# Building a helical face against a DsbA-family oxidoreductase

The target is a DsbA family oxidoreductase from Eubacteriales, a relative of the thiol-disulfide exchange enzymes. The surface of interest combines helices with a neighboring loop, so a binder meets acidic, basic, aromatic and greasy side chains within one patch. The binder is a 77-residue helical minibinder. Both the structures and the binding effects described here are computed; none has been measured.

Target sequence: MMKLEIYFDYLCEYCEMGWRHWRELLPGYPLITPVWRPCEAHPRASEPYYGRHSDLAIQGMLLLQEQGGDVAAYNDLIFQAAWHGGKNIEDPALLAHYGAMCGVSEPVFYEAVRGGRYQAALEAANHHAWGRLGVPAVPSYLAENGRRLDARLGIGVPKAQFKQFLEELSRTNGT

Starting binder sequence: MSTEERYREVLETAFEQDLDDEQVRAALEANGLTAAIDDAVDQIRMLAQVLRDNGITELDPDSPGAQEFFRYFAAQQ

The two are predicted to dock like this:
């Protein structure tokens, strides 16, 4: 069993592609367990101009994780909503609706997200990804054994590279 | 025409004409760009959509990101 940290932002285009790769490929590697590491590629307030932001959606994920909810299902709902559903993932009512589908009641989810209960945890996650680890971009993949695969400007992480990385991890883990 | 120039032409056409997945695939095939084609279709379509969603009206094929895209996919051939 090997843990694979996946660093991502729901609103990064390369992370949407990565999400489709995770959904397709990870089932073929049952000894690799994803550890979800959301972070903001575009922080609010210092990101003035286009701005959809993932901060509330990320806080919702952190709530589900703490309460034992279905984080993978929530991630699927958020990526689908943002990129294919035309939904506003900054809307705490939408997020709470999805939270209820994933194991945290709508009122509890809504108040936690709107009230900023996980704001400090989000700031710590951002500092961990961008500050301490210094990931150059998202998605980035950090395996428990120290192997790493980072997005590259202009291409992200293509499916073939991610598949090769998973194969290499599987061989190392099974040796 | 080089393999990178063929990828550039497909990306520019996909952006300018708002091509869908099937149309991008057909353009890649018509240019002989069949290796890693599922990845190429996905990335061309996503890039075009992101540019339009951000109000960008002109693709910059000389940017470091665009050049890395062309180089990576040309190397898959």
């Amino acid at each position: 069993m090997m843990k694979l940290e996946i660093y991502f932002d729901y609103l990064c285009e390369y992370c949407e592609m990565g999400w489709r790769h995770w959904r397709e490929l990870l089932p073929g590697y049952p000894l690799i367990t994803p550890v979800w590491r959301p972070c903001e590629a575009h922080p609010r307030a210092s990101e003035p101009y286009y701005g959809r932001h993932s901060d509330l959606a990320i806080q919702g994920m952190l709530l589900l994780q703490e309460q034992g909810g279905d984080v993978a299902a929530y991630n699927d709902l958020i990526f689908q909503a943002a990129w294919h559903g035309g939904k506003n993932i900054e809307d705490p009512a939408l997020l709470a609706h999805y939270g209820a589908m994933c194991g945290v009641s709508e009122p509890v989810f809504y108040e936690a997200v709107r009230g900023g209960r996980y704001q400090a945890a989000l700031e710590a996650a951002n500092h961990h990804a961008w500050g301490r680890l210094g990931v150059p971009a998202v998605p980035s993949y950090l395996a428990e054994n120290g192997r790493r695969l980072d997005a590259r400007l202009g291409i992200g992480v293509p499916k073939a590279q991610f598949k090769q990385f998973l194969e290499e991890l599987s061989r190392t883990n099974g040796t | 025409m080089s393999t990178e120039e063929r990828y550039r032409e497909v990306l520019e056409t996909a952006f300018e004409q708002d091509l869908d997945d099937e149309q991008v695939r057909a353009a890649l095939e018509a240019n002989g760009l069949t290796a890693a084609i599922d990845d190429a279709v996905d990335q061309i379509r996503m890039l075009a959509q992101v540019l339009r969603d951000n109000g960008i009206t002109e693709l910059d094929p000389d940017s470091p990101g665009a050049q890395e895209f062309f180089r990576y996919f040309a190397a898959q051939q």

On the target, the helical part of the patch offers Glu13, Tyr14, Met17, Arg20, His21, Trp83, Lys159, Ala160 and Gln161. The loops add Arg152, Leu153, Gly154, Ile155 and Pro158. The starting binder has no reliable modelled pose on this surface, so its contacts cannot be read. It serves as the first template, and each mutant is compared with the best design up to that point.

## Aspartate 39 to leucine with aspartate 42 to glutamate

This double mutant changes two acidic positions on the binder's helix 3, and predicted affinity decreases. One edit swaps a charge for a greasy side chain; the other keeps the charge and lengthens the side chain. Neither the template nor the mutant has a dependable pose, so no contacts explain the loss, and the two edits cannot be separated. The template keeps both aspartates.

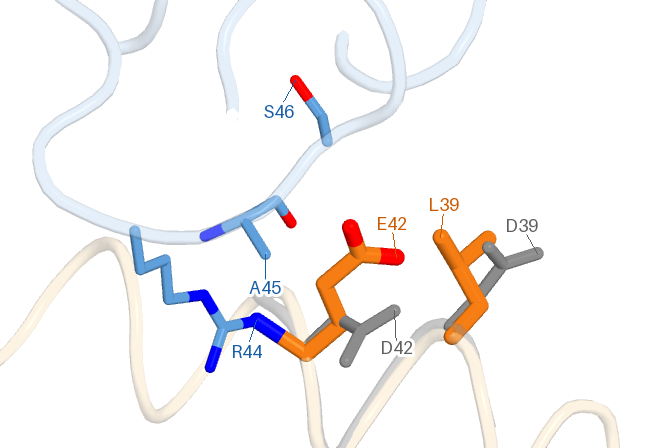
Close-up of the aspartate 39 to leucine and aspartate 42 to glutamate edits near target residues Arg44, Ala45 and Ser46, with the old binder laid onto the new pose; old side chains are gray, new ones orange and target residues blue. In every panel, a dashed line is a polar contact in that particular model; the text follows the consensus of the predictions, so the two can differ.

## Methionine 46 to threonine with glutamine 49 to arginine

Further along helix 3, this pair of edits brings a large predicted gain in affinity, and both are carried forward. A confident pose now appears. The binder's Thr46 nestles against target residues Glu13, Tyr14 and Met17, while its Arg49 forms a salt bridge with Glu16 and lies against Trp83. A positive side chain plausibly suits this acidic edge of the target, but the pair was made together, so neither edit can claim the gain alone.

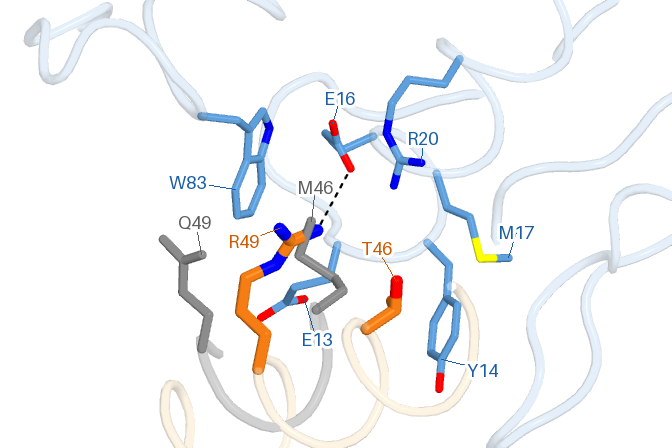
Close-up of methionine 46 to threonine and glutamine 49 to arginine, with target residues Glu13, Tyr14, Glu16, Met17, Arg20 and Trp83.

## Arginine 49 to valine

Replacing the new arginine with valine causes a large predicted loss, and the template keeps Arg49. In the template, that side chain pairs with the target's Glu16 and covers part of Trp83. With valine, the confident pose disappears, so there are no new contacts to compare. The likely reason is that valine, short and uncharged, cannot replace the salt bridge.

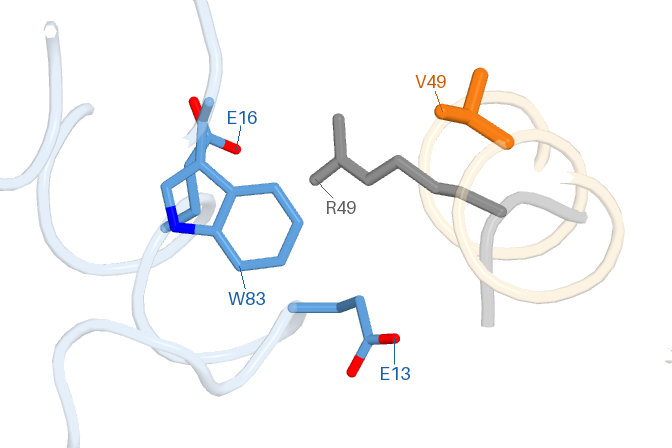
Close-up of arginine 49 to valine, the mutant laid onto the earlier design's pose, with target residues Glu13, Glu16 and Trp83.

## Glutamate 68 to alanine

This edit moves to helix 4 of the binder and trims an acidic side chain to a methyl group; predicted affinity decreases sharply. Glu68 in the template makes a salt bridge with the target's Arg152 and rests against Ile155. The alanine mutant has no trustworthy pose. Losing the charge that answers Arg152 probably accounts for much of the damage, and Glu68 stays.

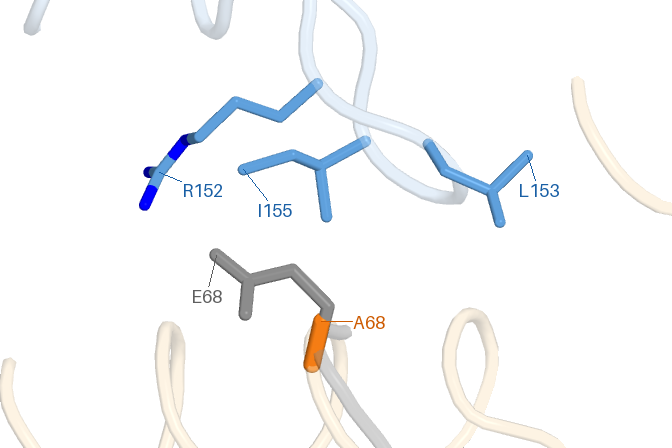
Close-up of glutamate 68 to alanine, the mutant laid onto the earlier design's pose, with target residues Arg152, Leu153 and Ile155.

## Arginine 49 to glutamate

Here the charge at position 49 is reversed, and the predicted loss is again large. The template's arginine still has its salt bridge with target Glu16 and its contact with Trp83; the glutamate mutant has no confident pose in which to look for replacements. A negative side chain facing Glu16 would be expected to repel rather than attract. Arg49 remains in the template.

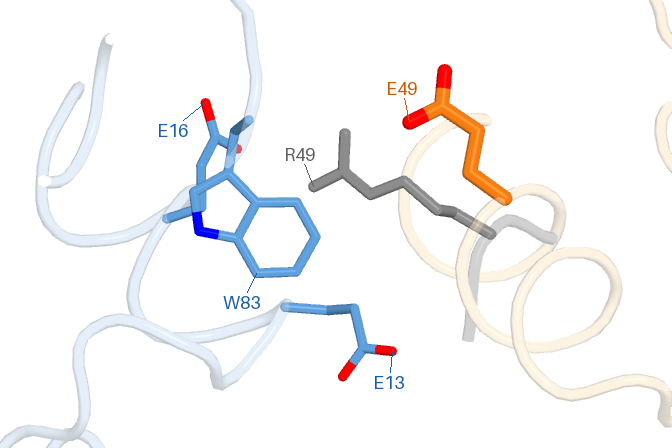
Close-up of arginine 49 to glutamate, the mutant laid onto the earlier design's pose, with target residues Glu13, Glu16 and Trp83.

## Aspartate 53 to glutamate

One carbon is added to an acidic side chain near the end of helix 3, and predicted affinity decreases, though less drastically than in the preceding mutant. Both the old aspartate and the new glutamate sit near the target's Glu13, an unfavorable meeting of like charges. What changes is next door: the binder's Arg49 loses its contact with Trp83. Since the charge is the same, the extra length is the likelier cause. Asp53 is kept.

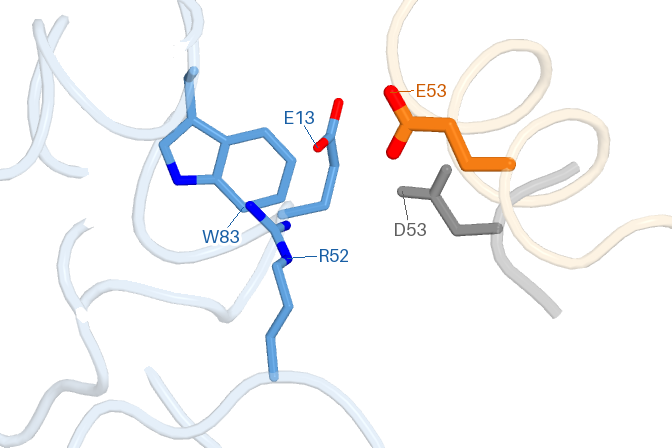
Close-up of aspartate 53 to glutamate, with Glu13 and Trp83 of the target and residue Arg52.

## Aspartate 42 to glutamate

Tried now on its own in the improved template, this helix 3 edit yields a large predicted gain and is carried forward. Asp42 already touches the target's Met17 and has a salt bridge with Arg20. Glu42 retains both, adds contact with Arg20 and His21, and gains a hydrogen bond to His21. The longer acid probably reaches this basic pair better. There is a cost elsewhere, as the binder's Asp39 gives up a hydrogen bond to the backbone of Lys159, but the prediction still favors the change.

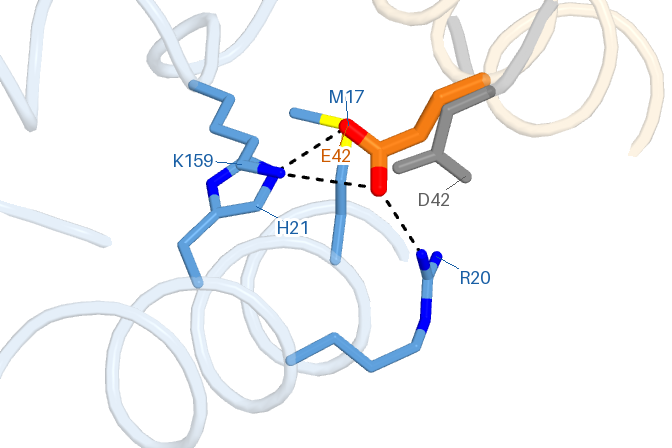
Close-up of aspartate 42 to glutamate, with target residues Met17, Arg20, His21 and Lys159.

## Glycine 65 to leucine

At the start of helix 4, glycine gives way to a bulky greasy side chain, and predicted affinity decreases. Locally the edit looks productive: Gly65 makes only marginal contact with the target's Leu153 and Gly154, whereas Leu65 presses against both. Meanwhile, Asp39 of the binder loses its hydrogen bond to the backbone of Ala160. Leucine's bulk may disturb the fit more than its new contacts repay. Gly65 stays in the template.

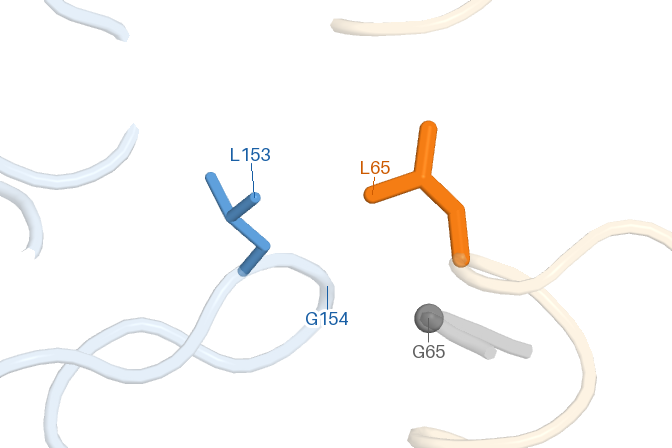
Close-up of glycine 65 to leucine, with target residues Leu153 and Gly154.

## Glutamine 43 to asparagine

Shortening this polar helix 3 side chain produces a clear predicted gain, and Asn43 joins the template. The contacts alone would not suggest it. Gln43 touches the target's Met17 and Ile155 and hydrogen-bonds to the backbone of Ile155; Asn43 keeps only the contact with Met17. The contact changes therefore leave the improvement unexplained.

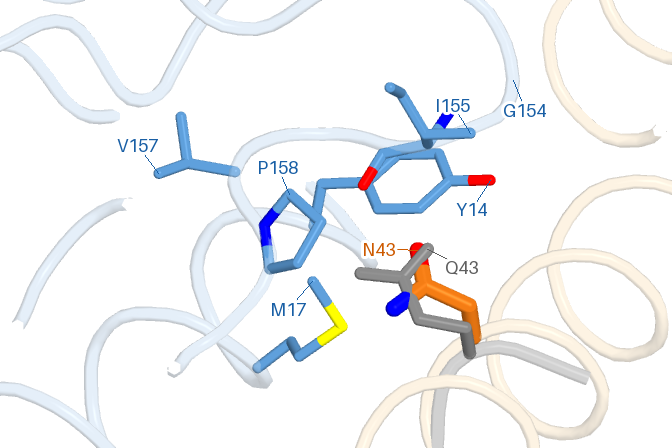
Close-up of glutamine 43 to asparagine, with target residues Tyr14, Met17, Gly154, Ile155, Val157 and Pro158.

## Threonine 46 to glutamate

A small polar residue in the middle of helix 3 becomes a longer acidic one, with a large predicted loss. Thr46 in the template lies against Glu13, Tyr14 and Met17 of the target. The glutamate mutant loses the confident pose altogether. Placing a negative charge beside Glu13 is a probable source of trouble. The template retains Thr46.

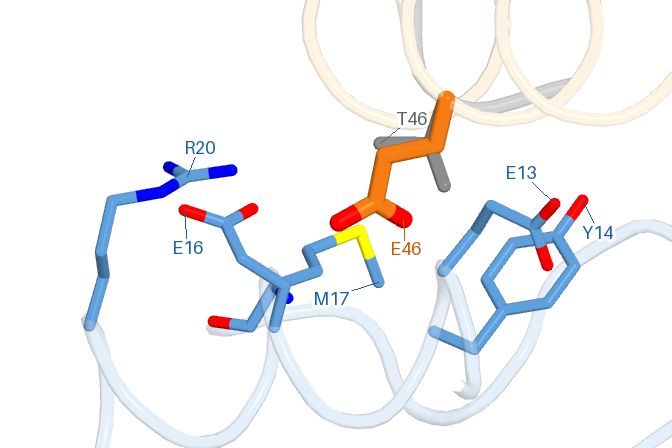
Close-up of threonine 46 to glutamate, the mutant laid onto the earlier design's pose, with target residues Glu13, Tyr14, Glu16, Met17 and Arg20.

## Threonine 46 to methionine with arginine 49 to glutamate

This double mutant puts the starting methionine back at position 46 and an acid at 49; predicted affinity drops by a large margin. Met46 still touches the target's Glu13 and Tyr14 but no longer Met17. Arg49 had lain against Glu13 and Trp83, while Glu49 finds no lasting partner. Elsewhere, the binder's Asp39 gains a hydrogen bond to the backbone of Lys159, but Asp53 loses contact with Glu13 and Tyr72 loses contact with Gln161. Removing the positive charge near Glu13 probably hurts, though this pair does not show how much each edit contributes. Neither is kept.

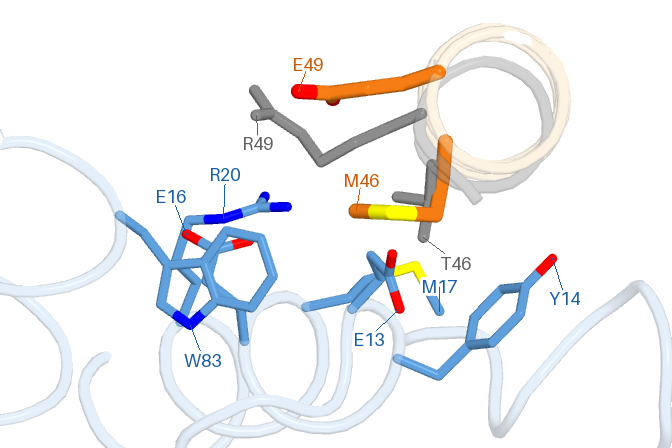
Close-up of threonine 46 to methionine and arginine 49 to glutamate, with target residues Glu13, Tyr14, Glu16, Met17, Arg20 and Trp83.

## Aspartate 53 to asparagine with glycine 65 to alanine

One edit neutralizes an acid on helix 3, the other adds a methyl group on helix 4, and predicted affinity stays about level. Asp53 touches the target's Glu13 despite their matching charges; Asn53 forms a hydrogen bond to it instead. Ala65 makes firmer contact with Leu153 than Gly65 does. These contacts look better on paper, yet they bring no predicted benefit, and the contacts do not say why. The template is unchanged.

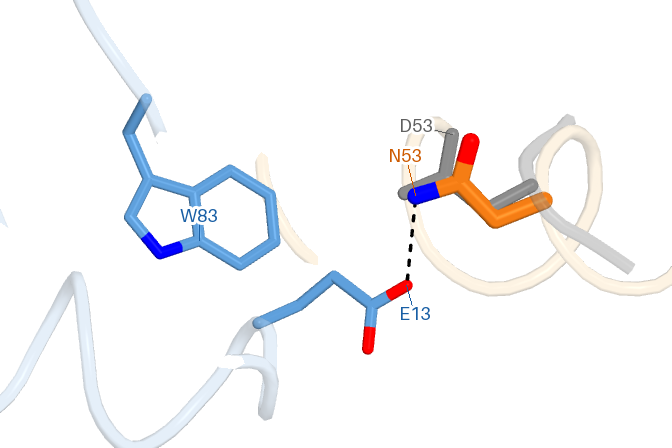
Close-up of aspartate 53 to asparagine, with target residues Glu13 and Trp83.

## Leucine 59 to phenylalanine

In the loop between helices 3 and 4, a greasy side chain becomes a larger aromatic one, and the prediction hardly moves. Neither Leu59 nor Phe59 has a steady contact with the target. A position this detached from the interface has little direct way to influence binding, which fits the flat result. Leu59 stays.

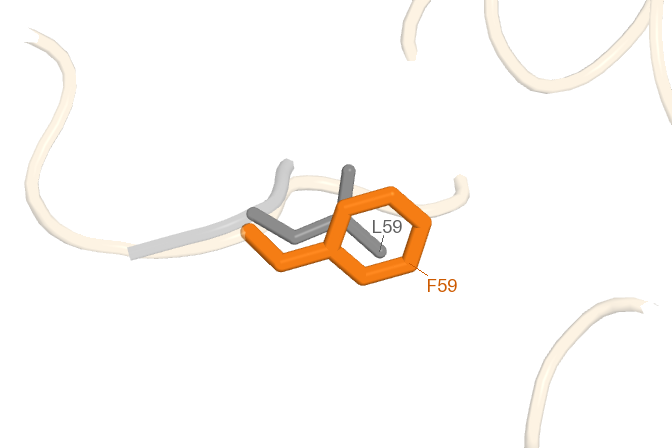
Close-up of leucine 59 to phenylalanine, with no target residue close enough to be drawn.

## Glycine 65 to alanine

Taken alone, this helix 4 edit leaves predicted affinity essentially unchanged. Gly65 only grazes the target's Leu153 and Gly154, while Ala65 settles against Leu153. A single methyl group is probably too small either to add much or to disrupt the fit as leucine may. The result also suggests that asparagine 53, in the earlier pair, was not hiding a large effect. Gly65 remains.

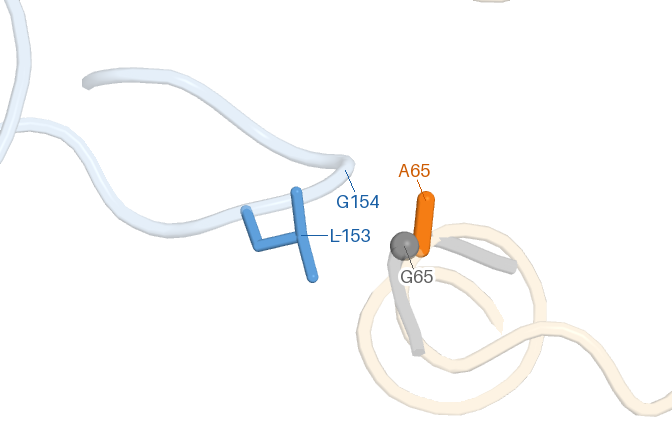
Close-up of glycine 65 to alanine, with target residues Leu153 and Gly154.

## Isoleucine 44 to valine

This slight trimming of a greasy helix 3 side chain makes no real difference to the prediction. Neither isoleucine nor valine at position 44 holds a steady contact with the target. The two are also close in size and character, so a neutral result is unsurprising. The template keeps Ile44.

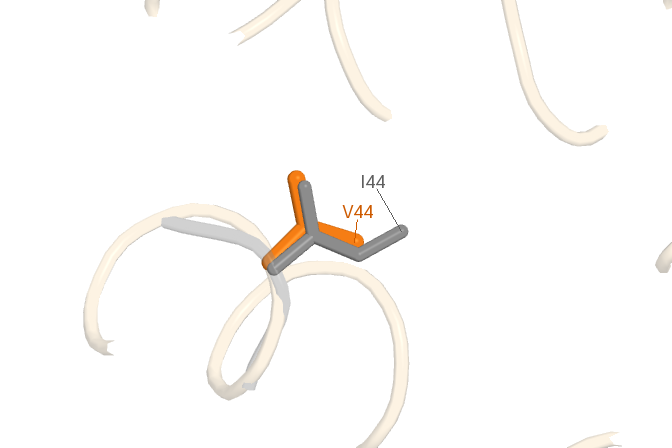
Close-up of isoleucine 44 to valine, with no target residue close enough to be drawn.

## Phenylalanine 70 to alanine

A whole aromatic ring is removed from helix 4, and still predicted affinity is about the same. Phe70 has no steady target contact to lose, and Ala70 makes none. The binder's Leu47 does pick up a contact with Gly154, but without a visible predicted gain. The ring's distance from the target probably explains the small effect on binding; the result says nothing firm about the binder's own stability. Phe70 is retained.

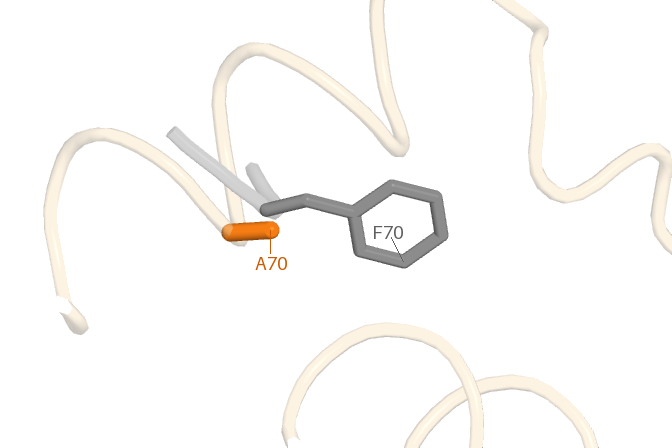
Close-up of phenylalanine 70 to alanine, with no target residue close enough to be drawn.

## Arginine 49 to glutamate in the current template

The charge reversal is tested again, now alongside Glu42 and Asn43, and it gives a plain predicted loss. This time the pose survives, and Glu49 touches the same target residues as Arg49 does, Glu13 and Trp83. Contact is therefore preserved while its character changes: an acid now faces Glu13, and repulsion is the likely penalty. Arg49 stays in the template.

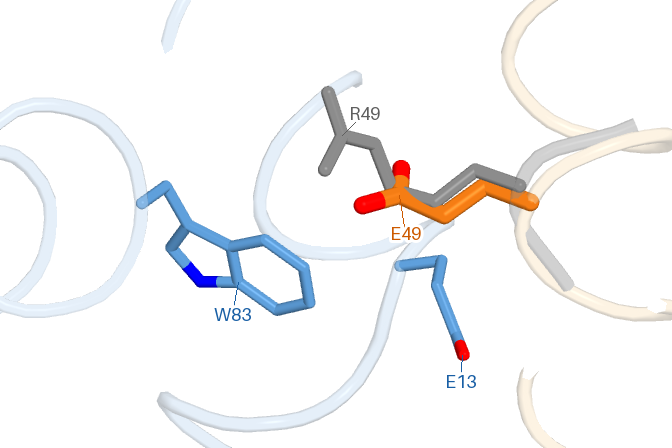
Close-up of arginine 49 to glutamate, with target residues Glu13 and Trp83.

## The resulting design

The best design carries four changes from the start: glutamate 42, asparagine 43, threonine 46 and arginine 49. Its predicted affinity is far higher than the starting binder's, and its modelled interface is confident.

Final binder sequence: MSTEERYREVLETAFEQDLDDEQVRAALEANGLTAAIDDAVENIRTLARVLRDNGITELDPDSPGAQEFFRYFAAQQ

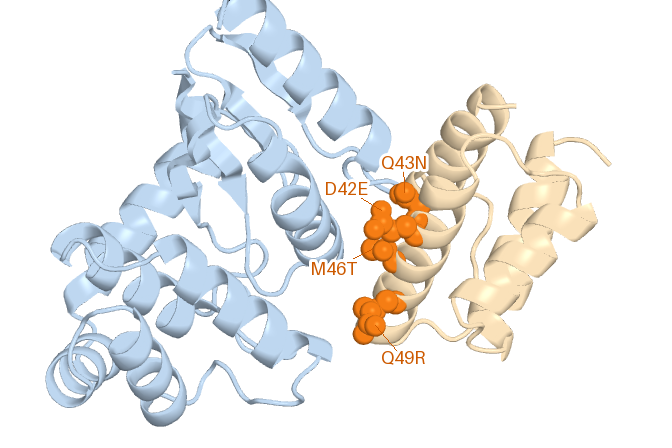
The whole final complex, with the target in pale blue, the binder in pale orange and the side chains that differ from the start shown as orange spheres.

## What this target wants from a binder

The predictions favor a binder that matches charge along helix 3 and anchors the loop with helix 4. Position 49 has the clearest requirement: a positive side chain beside Glu13, Glu16 and Trp83. Valine and glutamate both lose there, and the glutamate result shows that touching the same residues is not enough when the charge is wrong. Position 42 calls for an acid long enough to engage Arg20 and His21, with glutamate favored over aspartate once the pose is established.

At position 46, small, polar threonine suits the space by Glu13, Tyr14 and Met17, and an acid is best avoided. Methionine there looks less favorable, but it was only ever exchanged together with position 49, so that lesson is tentative. Asparagine is preferred to glutamine at 43, for reasons the contacts do not reveal. At 53, aspartate and asparagine seem interchangeable, while the longer glutamate is disfavored.

On helix 4, an acid at 68 answers Arg152, and removing it is costly in the predictions. Position 65 tolerates glycine or alanine but not bulky leucine. Phe69 and Tyr72 lie against Ile155, with Tyr72 also reaching Pro158 and Gln161; Val50 covers Glu13 and Tyr14. These three look useful in the model but were never edited. Asp39, which contacts Pro158 and hydrogen-bonds to the backbone of Ala160, is worth preserving, though its only replacement came as part of a pair.

Positions 44, 59 and 70 have no steady target contact, and the edits tried there barely matter to predicted binding. The broader lesson is to place the right charge at the right spot before adding bulk, and to check whether a new contact disturbs an older one.